Biochemist: The target is a DUF1080 domain-containing protein from Acidobacteriota, possibly just one domain of it, and the binder is a 72-residue minibinder.

Target sequence: MRVFCHLILALGAAGGALAAQPNPFLGRWNFNLQTPAGQRASWLGIYERGGALEVWYQPTGGNVFQVKQARIEGGRLVLDIQASGPTRPAVVWELEAKGDRLIGVARRGDNTTPLEGKRAPELKRPEPRAWTEPRPLFNGRDLAGWEPAGNPANSHWKAVNGELVNEKLGSNLKSVEKFEDFRLHFEVMLPEHTNSGFYLRGRYEIQLENEPEGKSPPERRMGSIYGRIAPKPAPANRPGQWDVFDVTLVGRTLTVVQNGVVTIDRQEIEGITGGALDADEELPGPFLIQGDHAGGVRFRNITVSVPKK

Starting design: MSIQFDDQLKALSSPKDKVILSEEYIDDLEYKVDELNEEEKSGYPEAKKAAAKAAIAAATALQNAYKEELKQ

Predicted starting complex, target first:
């Protein structure tokens, strides 16, 4: 159970009881990080459990994990993001809370870089009363409506006989159009030992994989929101067969139907996943299909409906 | 090393920027290794882990070369 607001009541003090100030660090925080290669995204979830600070960190790639050493010193939040290694210094984040912003630095040995986080939006929206008719996002003939994420020369996506195909490790592919709330249908075929992903708003990865010997936690397997939401029941790996996904996202509330089975039922996505294009959760975002992993992947029948106005 | 990393590296002219980019790539690979440590310790996960560690070693060597260039 998470506790997001903490008031310490001082009882019995002469001159009146003072309510403890809320911990200004509590909550979810989005970070856009500027790099020489462009913008990357990160996230902090800051909670208090059993009177202790519990901090979760989403690095720019990979899985979200709990920060092992997190403390408040002199009004600053200090996070041991990464331990030192044989050739690399430790990484420490030092942050102050200023309203809806976290301001500070990432320290790597003697080097510092500025950090600014913003409080993540709640994204609570009512269910739409009606949806538009499903329309194709992939026309089956070419890549109209889609573009490489990154260098086009490294994209190997192509349209082949009604299928969107990537046979060679290269650039990711993203939709030109951006979406907020939607119903998405897609079908995917993964050979054995294949890894891909389908990002919702470019920020929340549906994991797509056929790694039969994998012992990863369920939240990192086929049909999960990577590192955040495990499908229940867990889908079977079906190499060489088409898996059918029907995905509804309204605000942060997600439903996934895989092969006619509800595997994620109206669950809240806590935050961005690794590889997110940006941390601007309040804005529309594209669909993005991962193409930077080995193995072939094929998609077909990608359609979308959006709320009627 | 990834083709995307190689292309991004070649597009930069500053050794300082190349050091920063290499650091980020190594961070991503080390997070990948941490993920793989939670998987079954045989077969496919071990091969993927070995590949990631080799990429880390190669990227570290490049980063060190760029750091030496900065001293010039």
């Amino acid at each position: 159970m998470r506790v997001f607001c903490h008031l310490i009541l001082a009882l019995g003090a002469a001159g009146g009881a003072l309510a403890a100030q809320p911990n200004p660090f509590l909550g979810r925080w989005n970070f856009n990080l500027q790099t020489p290669a462009g913008q990357r995204a990160s996230w902090l979830g800051i909670y208090e459990r059993g009177g202790a600070l519990e901090v979760w960190y989403q690095p720019t790639g990979g899985n979200v994990f709990q920060v092992k050493q997190a403390r408040i010193e002199g009004g600053r939040l200090v996070l041991d993001i990464q331990a030192s290694g044989p050739t690399r210094p430790a990484v420490v984040w030092e942050l102050e809370a200023k309203g809806d912003r976290l301001i500070g630095v990432a320290r790597r040995g003697d080097n510092t870089t500025p950090l600014e986080g913003k409080r993540a939006p709640e994204l609570k929206r009512p269910e739409p009363r009606a949806w538009t008719e499903p329309r194709p996002l992939f026309n089956g003939r070419d890549l109209a409506g889609w573009e490489p994420a990154g260098n086009p020369a490294n994209s190997h996506w192509k349209a082949v006989n009604g299928e969107l195909v990537n046979e060679k490790l290269g650039s990711n592919l993203k939709s030109v159009e951006k979406f907020e709330d939607f119903r998405l249908h897609f079908e995917v075929m993964l050979p054995e030992h294949t890894n891909s992903g389908f990002y919702l708003r470019g920020r929340y990865e549906i994991q797509l994989e056929n790694e039969p010997e994998g012992k990863s936690p369920p939240e990192r397997r086929m049909g999960s929101i990577y590192g955040r939401i495990a499908p229940k029941p867990a889908p079977a790996n079906r190499p060489g067969q088409w898996d059918v996904f029907d995905v509804t996202l309204v605000g942060r509330t997600l439903t996934v139907v895989q092969n006619g089975v509800v595997t994620i039922d109206r669950q809240e996505i806590e935050g961005i996943t690794g590889g997110a294009l940006d941390a601007d959760e309040e804005l529309p975002g594209p669909f993005l299909i991962q193409g930077d992993h080995a193995g072939g992947v094929r998609f077909r029948n990608i359609t979308v409906s959006v709320p009627k106005k | 090393m990834s083709i995307q990393f190689d292309d991004q590296l070649k597009a930069l002219s500053s050794p300082k920027d190349k050091v920063i980019l290499s650091e980020e790539y190594i961070d991503d690979l080390e997070y990948k290794v941490d993920e793989l440590n939670e998987e079954e310790k045989s077969g496919y996960p071990e091969a993927k882990k070995a590949a990631a560690k080799a990429a880390i070693a190669a990227a570290t060597a490049l980063q060190n070369a760029y750091k030496e260039e900065l001293k010039q």

What does the site look like?

Structural biologist: It is mostly loops, with some strand residues. The target offers a small uncharged patch at T35, P36 and A37, positive charges at R40, R88 and R108, a loop from P59 to F65, and a stretch of mixed charge from E211 to R220. The binder's second helix makes most of the contacts. Every structure and change in binding we discuss is predicted, and none is measured.

Biochemist: Each round makes a mutation in the best design so far, the parent. What happens with D17M?

Structural biologist: It gives a predicted loss. Binder D17, in helix 2, rests against target P36. With methionine there, the complex cannot be modelled reliably, so there are no new contacts to compare. The aspartate's charge or small size may matter, but that is an inference. The starting design remains the parent.

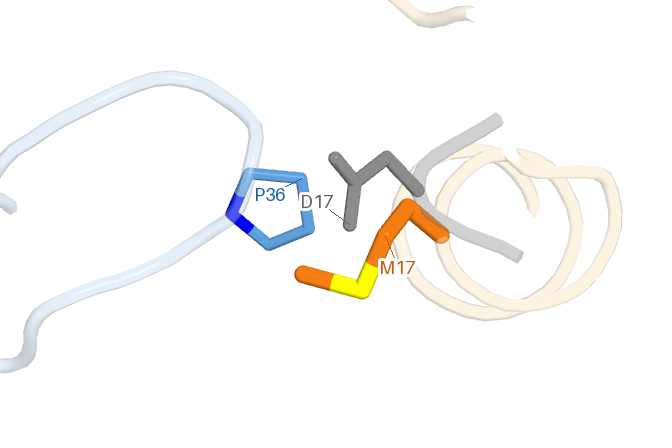
Binder mutation D17M beside target P36, with the old side chain in gray, the new one in orange and the target in blue. Only one of the repeated predictions is pictured each time, with dashes for its possible hydrogen bonds; the text counts only contacts that most of the models share.

Biochemist: What about E35L, further along that helix?

Structural biologist: That is a large predicted loss. Binder E35 lies against target G62 and N63, and hydrogen bonds to the N63 backbone and to target Y226. The leucine variant has no dependable placement on the target. A leucine side chain cannot form hydrogen bonds, so it plausibly removes a polar anchor. E35 stays.

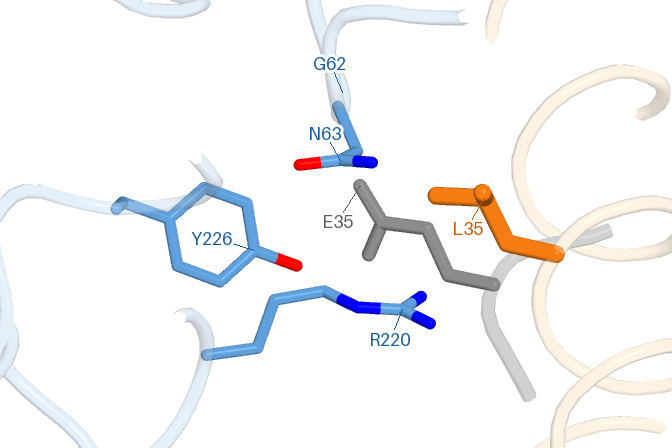
Binder mutation E35L with target G62, N63, R220 and Y226.

Biochemist: And K32N, also in helix 2?

Structural biologist: Another large predicted loss, so the lysine is kept. Binder K32 has no persistent contact with the target, and the variant's position is too uncertain to interpret, so contacts don't explain this. Asparagine favors helices less than lysine does, and might unsettle the helix that carries most of the interface.

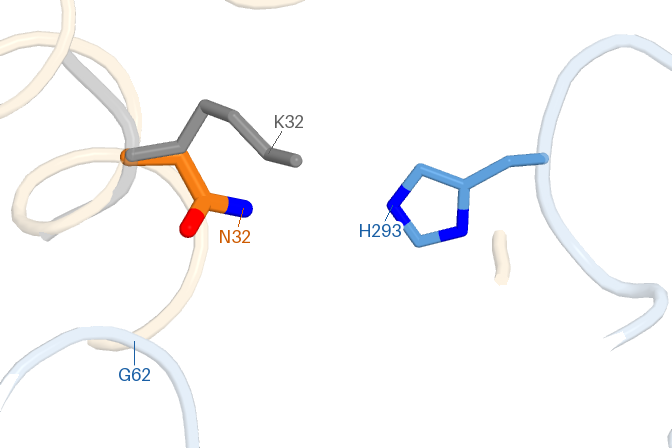
Binder mutation K32N with target G62 and H293.

Biochemist: How does P45V in helix 3 fare?

Structural biologist: It brings a predicted gain and becomes the parent. Neither proline nor valine holds a steady contact with the target here. Elsewhere, binder Y44 gains a hydrogen bond to target E211 and binder E23 settles against target R108, while binder D28 loses its hydrogen bond to target T60. The benefit looks indirect: removing proline's backbone constraint may let helix 3 sit more comfortably.

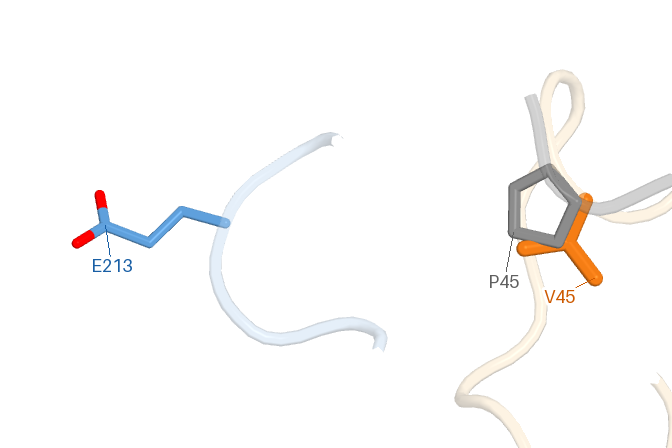
Binder mutation P45V with target E213.

Biochemist: With V45 in place, what does L12M do?

Structural biologist: Predicted binding is essentially unchanged. Binder L12, in the loop after helix 1, touches target P36, and methionine reaches both P36 and A37. One flexible or branched hydrophobic side chain of this size seems about as useful as the other, despite the extra reach. The parent keeps leucine.

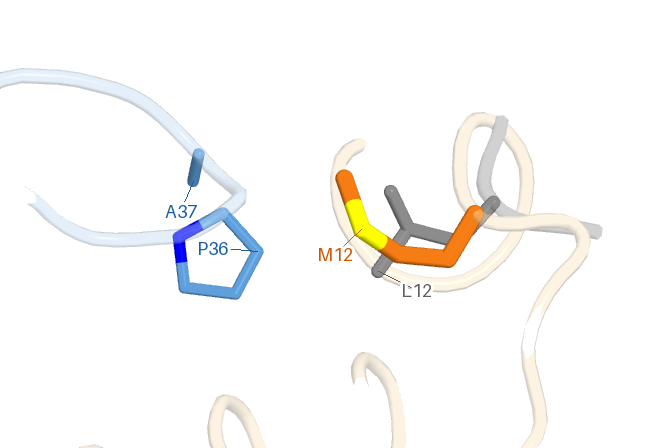
Binder mutation L12M with target P36 and A37.

Biochemist: Back at position 35, what comes of E35R?

Structural biologist: A large predicted loss. In this parent, binder E35 nestles among target G62, N63, R220 and Y226. It hydrogen bonds to the N63 backbone and Y226, and through its own backbone to R220. Arginine merely leans on target N63 and F65, with none of those bonds, and binder E40 loses contact with target K215. Taken with the leucine result, this suggests that the site needs a hydrogen bond acceptor such as glutamate, which is retained.

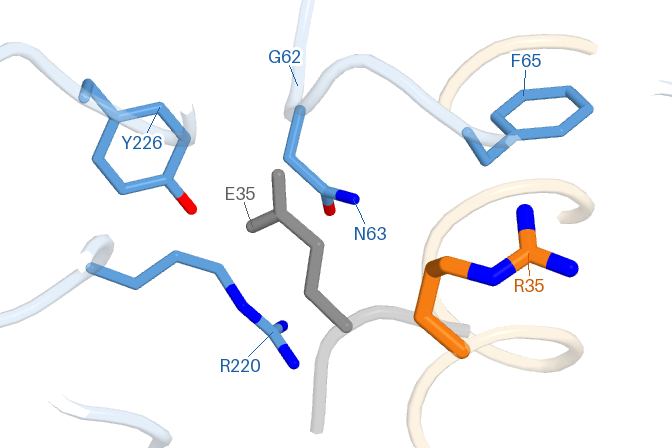
Binder mutation E35R with target G62, N63, F65, R220 and Y226.

Biochemist: And L12W in the loop?

Structural biologist: The predicted loss is large, and leucine stays. Tryptophan gives up leucine's contact with target P36 and finds no lasting replacement. Binder L9 now meets target T35 and P36, and binder S22 meets P36 too, while binder D17 leaves it and binder D7 loses its hydrogen bond to target N154. Since methionine is tolerated, the bulky ring probably doesn't fit and shifts this end of the binder.

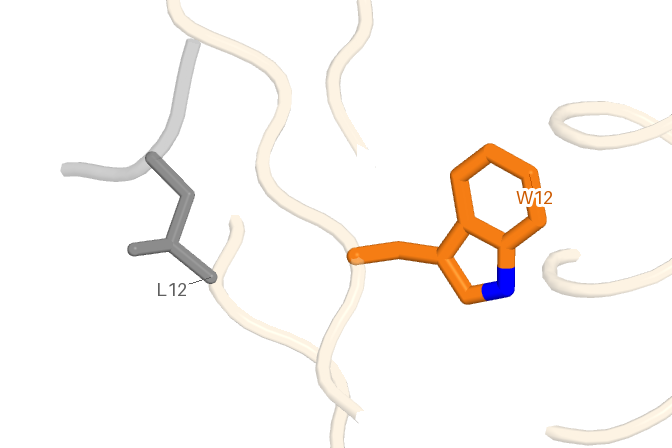
Binder mutation L12W, with the old binder laid onto the new pose and no target residue near enough to draw.

Biochemist: What does K48A do in helix 3?

Structural biologist: It leads to a predicted loss. Binder K48 forms a salt bridge with target E211, whereas alanine, short and uncharged, makes no stable contact. Positive charge facing that glutamate appears useful, and the parent keeps it.

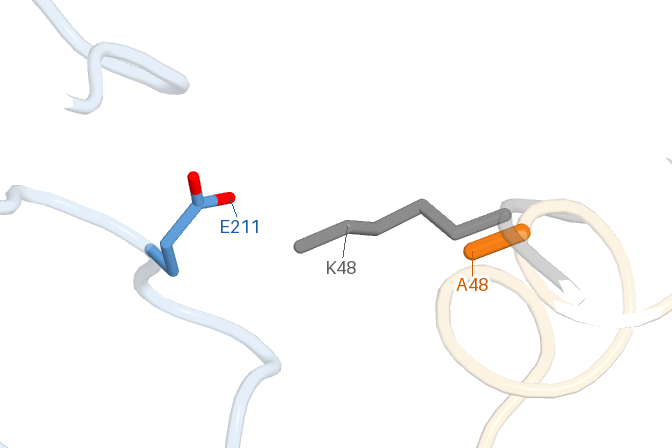
Binder mutation K48A with target E211.

Biochemist: The next round is E24Q, in helix 2. How does it go?

Structural biologist: It yields a predicted gain. Binder E24 touches target T35 and hydrogen bonds to it. Glutamine keeps the contact without that bond, and the hydrogen bond from binder D28 to target T60 returns. That exchange doesn't clearly explain the result. Perhaps removing a charge from a very acidic stretch eases repulsion within the helix. The parent now carries E24Q+P45V.

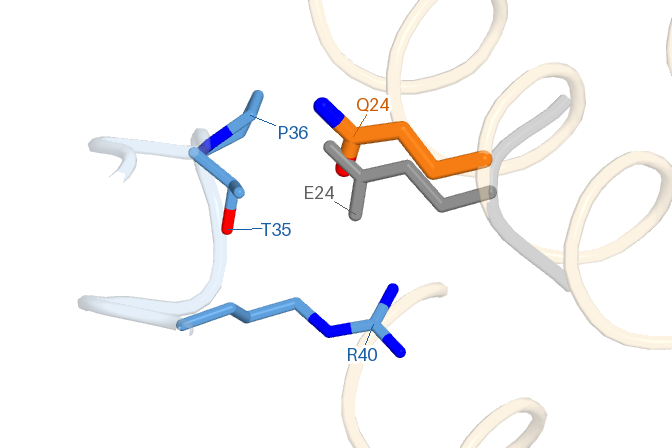
Binder mutation E24Q with target T35, P36 and R40.

Biochemist: What about D17W on that parent?

Structural biologist: It shows a large predicted loss and is dropped. Aspartate sits against target P36, but the tryptophan variant gives no trustworthy arrangement of the complex. Both replacements at binder position 17 are larger, hydrophobic and uncharged, so the predictions cannot separate the cost of added bulk from that of lost charge.

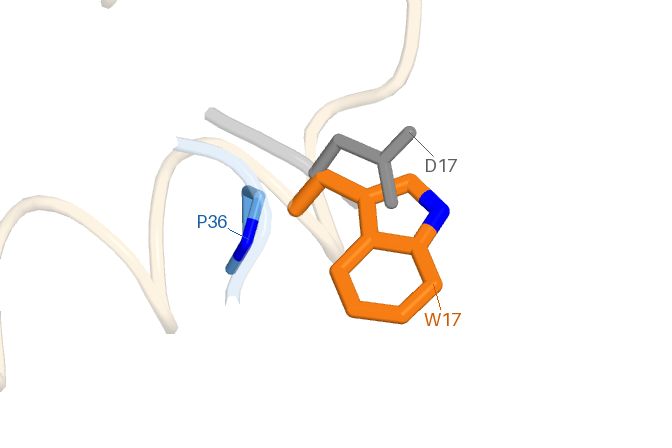
Binder mutation D17W with target P36.

Biochemist: And E23D, which shortens an acidic side chain in helix 2?

Structural biologist: The prediction is about level with the parent. Like glutamate, aspartate forms salt bridges with target R88 and R108, lies against R108, and hydrogen bonds through its backbone to R88. Either length apparently brings the carboxylate within reach of the arginines. Binder E23 is retained.

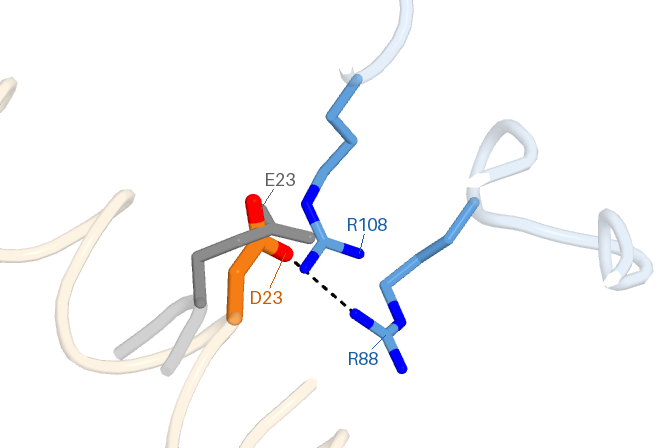
Binder mutation E23D with target R88 and R108.

Biochemist: How does Y44A in helix 3 turn out?

Structural biologist: There is no appreciable predicted change. In this parent, binder Y44 only grazes target E211, and alanine only grazes target E213. The aromatic ring seems to contribute little in this setting, although it has closer contacts in earlier models. With nothing gained, tyrosine stays.

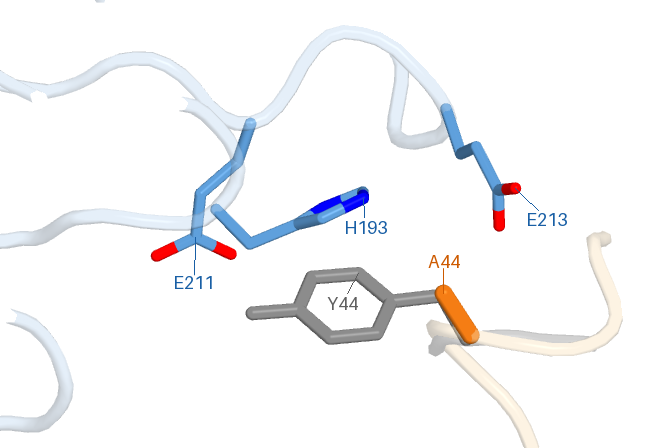
Binder mutation Y44A with target H193, E211 and E213.

Biochemist: What about I20V in helix 2?

Structural biologist: Predicted binding holds about steady. Isoleucine and valine both rest on target P36, so the smaller branched side chain appears sufficient to meet the proline ring. The parent keeps I20.

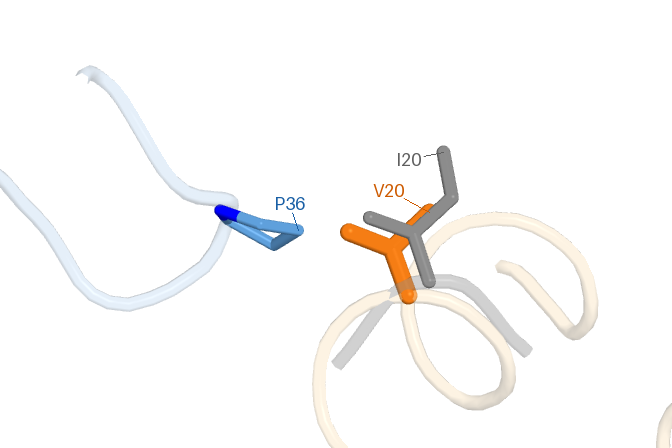
Binder mutation I20V with target P36.

Biochemist: E39R reverses a charge in the loop between helices 2 and 3. What is the result?

Structural biologist: A predicted gain. Binder E39 just brushes target K215 and S216. Arginine forms a salt bridge with target E211, hydrogen bonds to the backbone of target E213 and G214, and lies along G214, K215 and S216. Binder E40 and V45 also come against target G214, though binder D28 again loses its bond to target T60. Arginine's length, charge and hydrogen bond donors probably suit this loop's carboxylate and backbone carbonyls. The parent becomes E24Q+E39R+P45V.

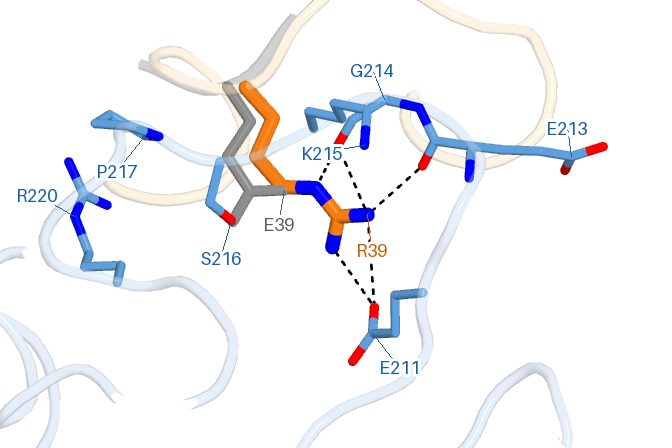
Binder mutation E39R with target E211, E213, G214, K215 and S216 among the residues drawn.

Biochemist: What does D27Q do in the middle of helix 2?

Structural biologist: It produces a predicted loss. Binder D27 makes salt bridges with target R88 and R108, while glutamine only skims target Q82, V91 and R108. Binder E23 also loses its salt bridge and backbone hydrogen bond to R88. The aspartate may hold that arginine where a neighboring acid can engage it too, and it stays in the parent.

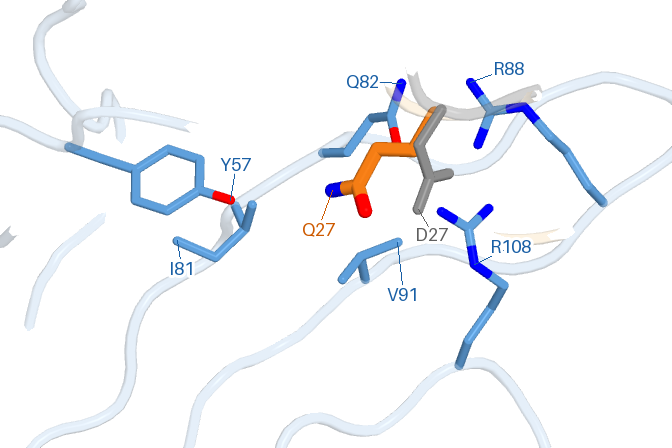
Binder mutation D27Q with target Y57, I81, Q82, R88, V91 and R108.

Biochemist: And Q4E in helix 1?

Structural biologist: That is roughly neutral for predicted binding. Binder Q4 has no regular partner on the target, and glutamate puts a negative charge near target D292. Any repulsion seems too weak to matter, perhaps because water screens it at the edge of the interface. The mutation is not carried forward.

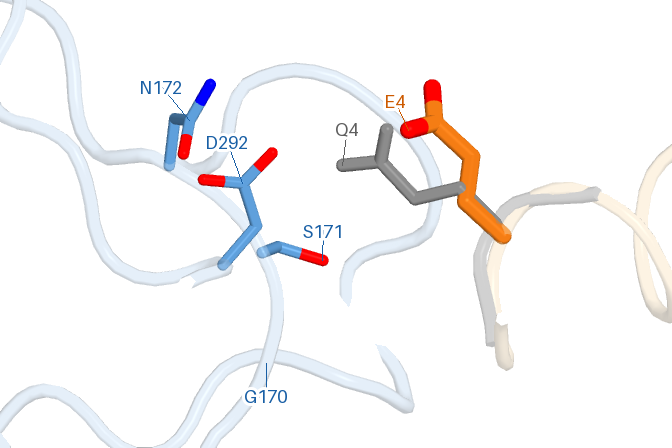
Binder mutation Q4E with target G170, S171, N172 and D292.

Biochemist: How does D27L compare with the parent?

Structural biologist: It comes out as a predicted loss, leaving the parent as it is. Leucine fits against target Q82, R88 and V91, but aspartate's salt bridges to target R88 and R108 are gone. Binder E23 also loses its bridges to those arginines and its backbone hydrogen bond to R88. Neither a polar nor a hydrophobic neutral replacement matches aspartate, which points to the negative charge as the important feature.

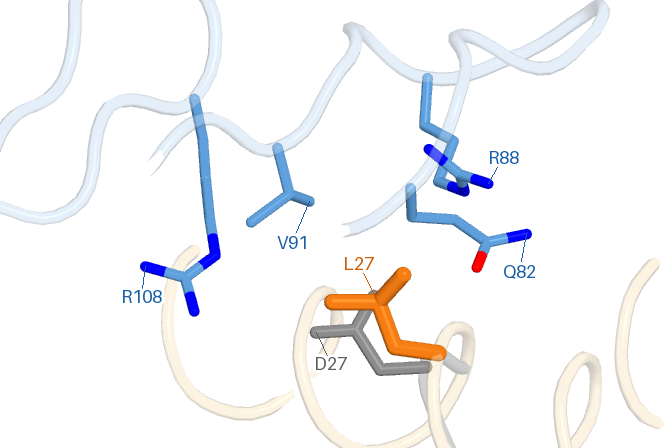
Binder mutation D27L with target Q82, R88, V91 and R108.

Biochemist: Which design is best overall?

Structural biologist: The one carrying E24Q+E39R+P45V. It shows a large predicted gain over the start, and its interface is modelled with confidence.

Final design: MSIQFDDQLKALSSPKDKVILSEQYIDDLEYKVDELNEREKSGYVEAKKAAAKAAIAAATALQNAYKEELKQ

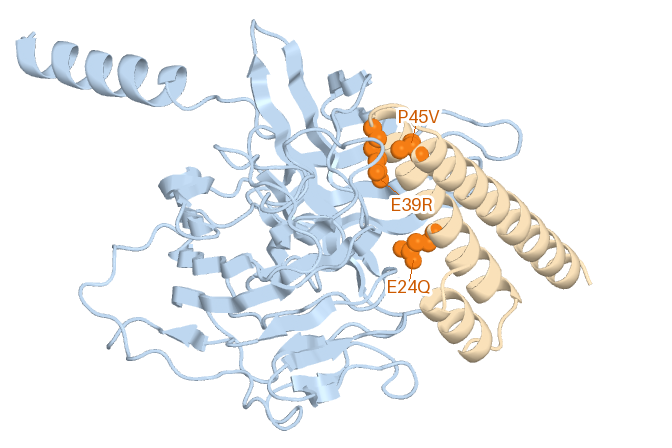
The whole final complex, with the target in pale blue, the binder in pale orange and the side chains changed by E24Q+E39R+P45V as orange spheres.

Biochemist: So what does this target want from a binder?

Structural biologist: The predictions favor charges matched to each part of the site. Helix 2 should present acids to target R88 and R108: aspartate at binder position 27, and either glutamate or aspartate at 23. Binder E35 supplies an acceptor for the target's N63 backbone and Y226. Binder D28, E30 and E38 also pair with target arginines, and binder Y31 covers target P59 and F65, though no round tests them.

Around target E211, the preference turns to positive side chains, with lysine at binder position 48 and an arginine at 39 that also reaches the target loop's backbone. Against target P36, moderate hydrophobic residues suffice: leucine or methionine at binder position 12, and isoleucine or valine at 20. Glutamine at binder position 24 and valine at 45 are favored too, possibly for indirect reasons.

The predictions argue against neutralizing binder D27, replacing its E35 with leucine or arginine, trimming its K48 to alanine, and placing tryptophan at its position 12 or large hydrophobic residues at 17. They also disfavor asparagine in place of binder K32, so a residue without a steady target contact is not necessarily free to change.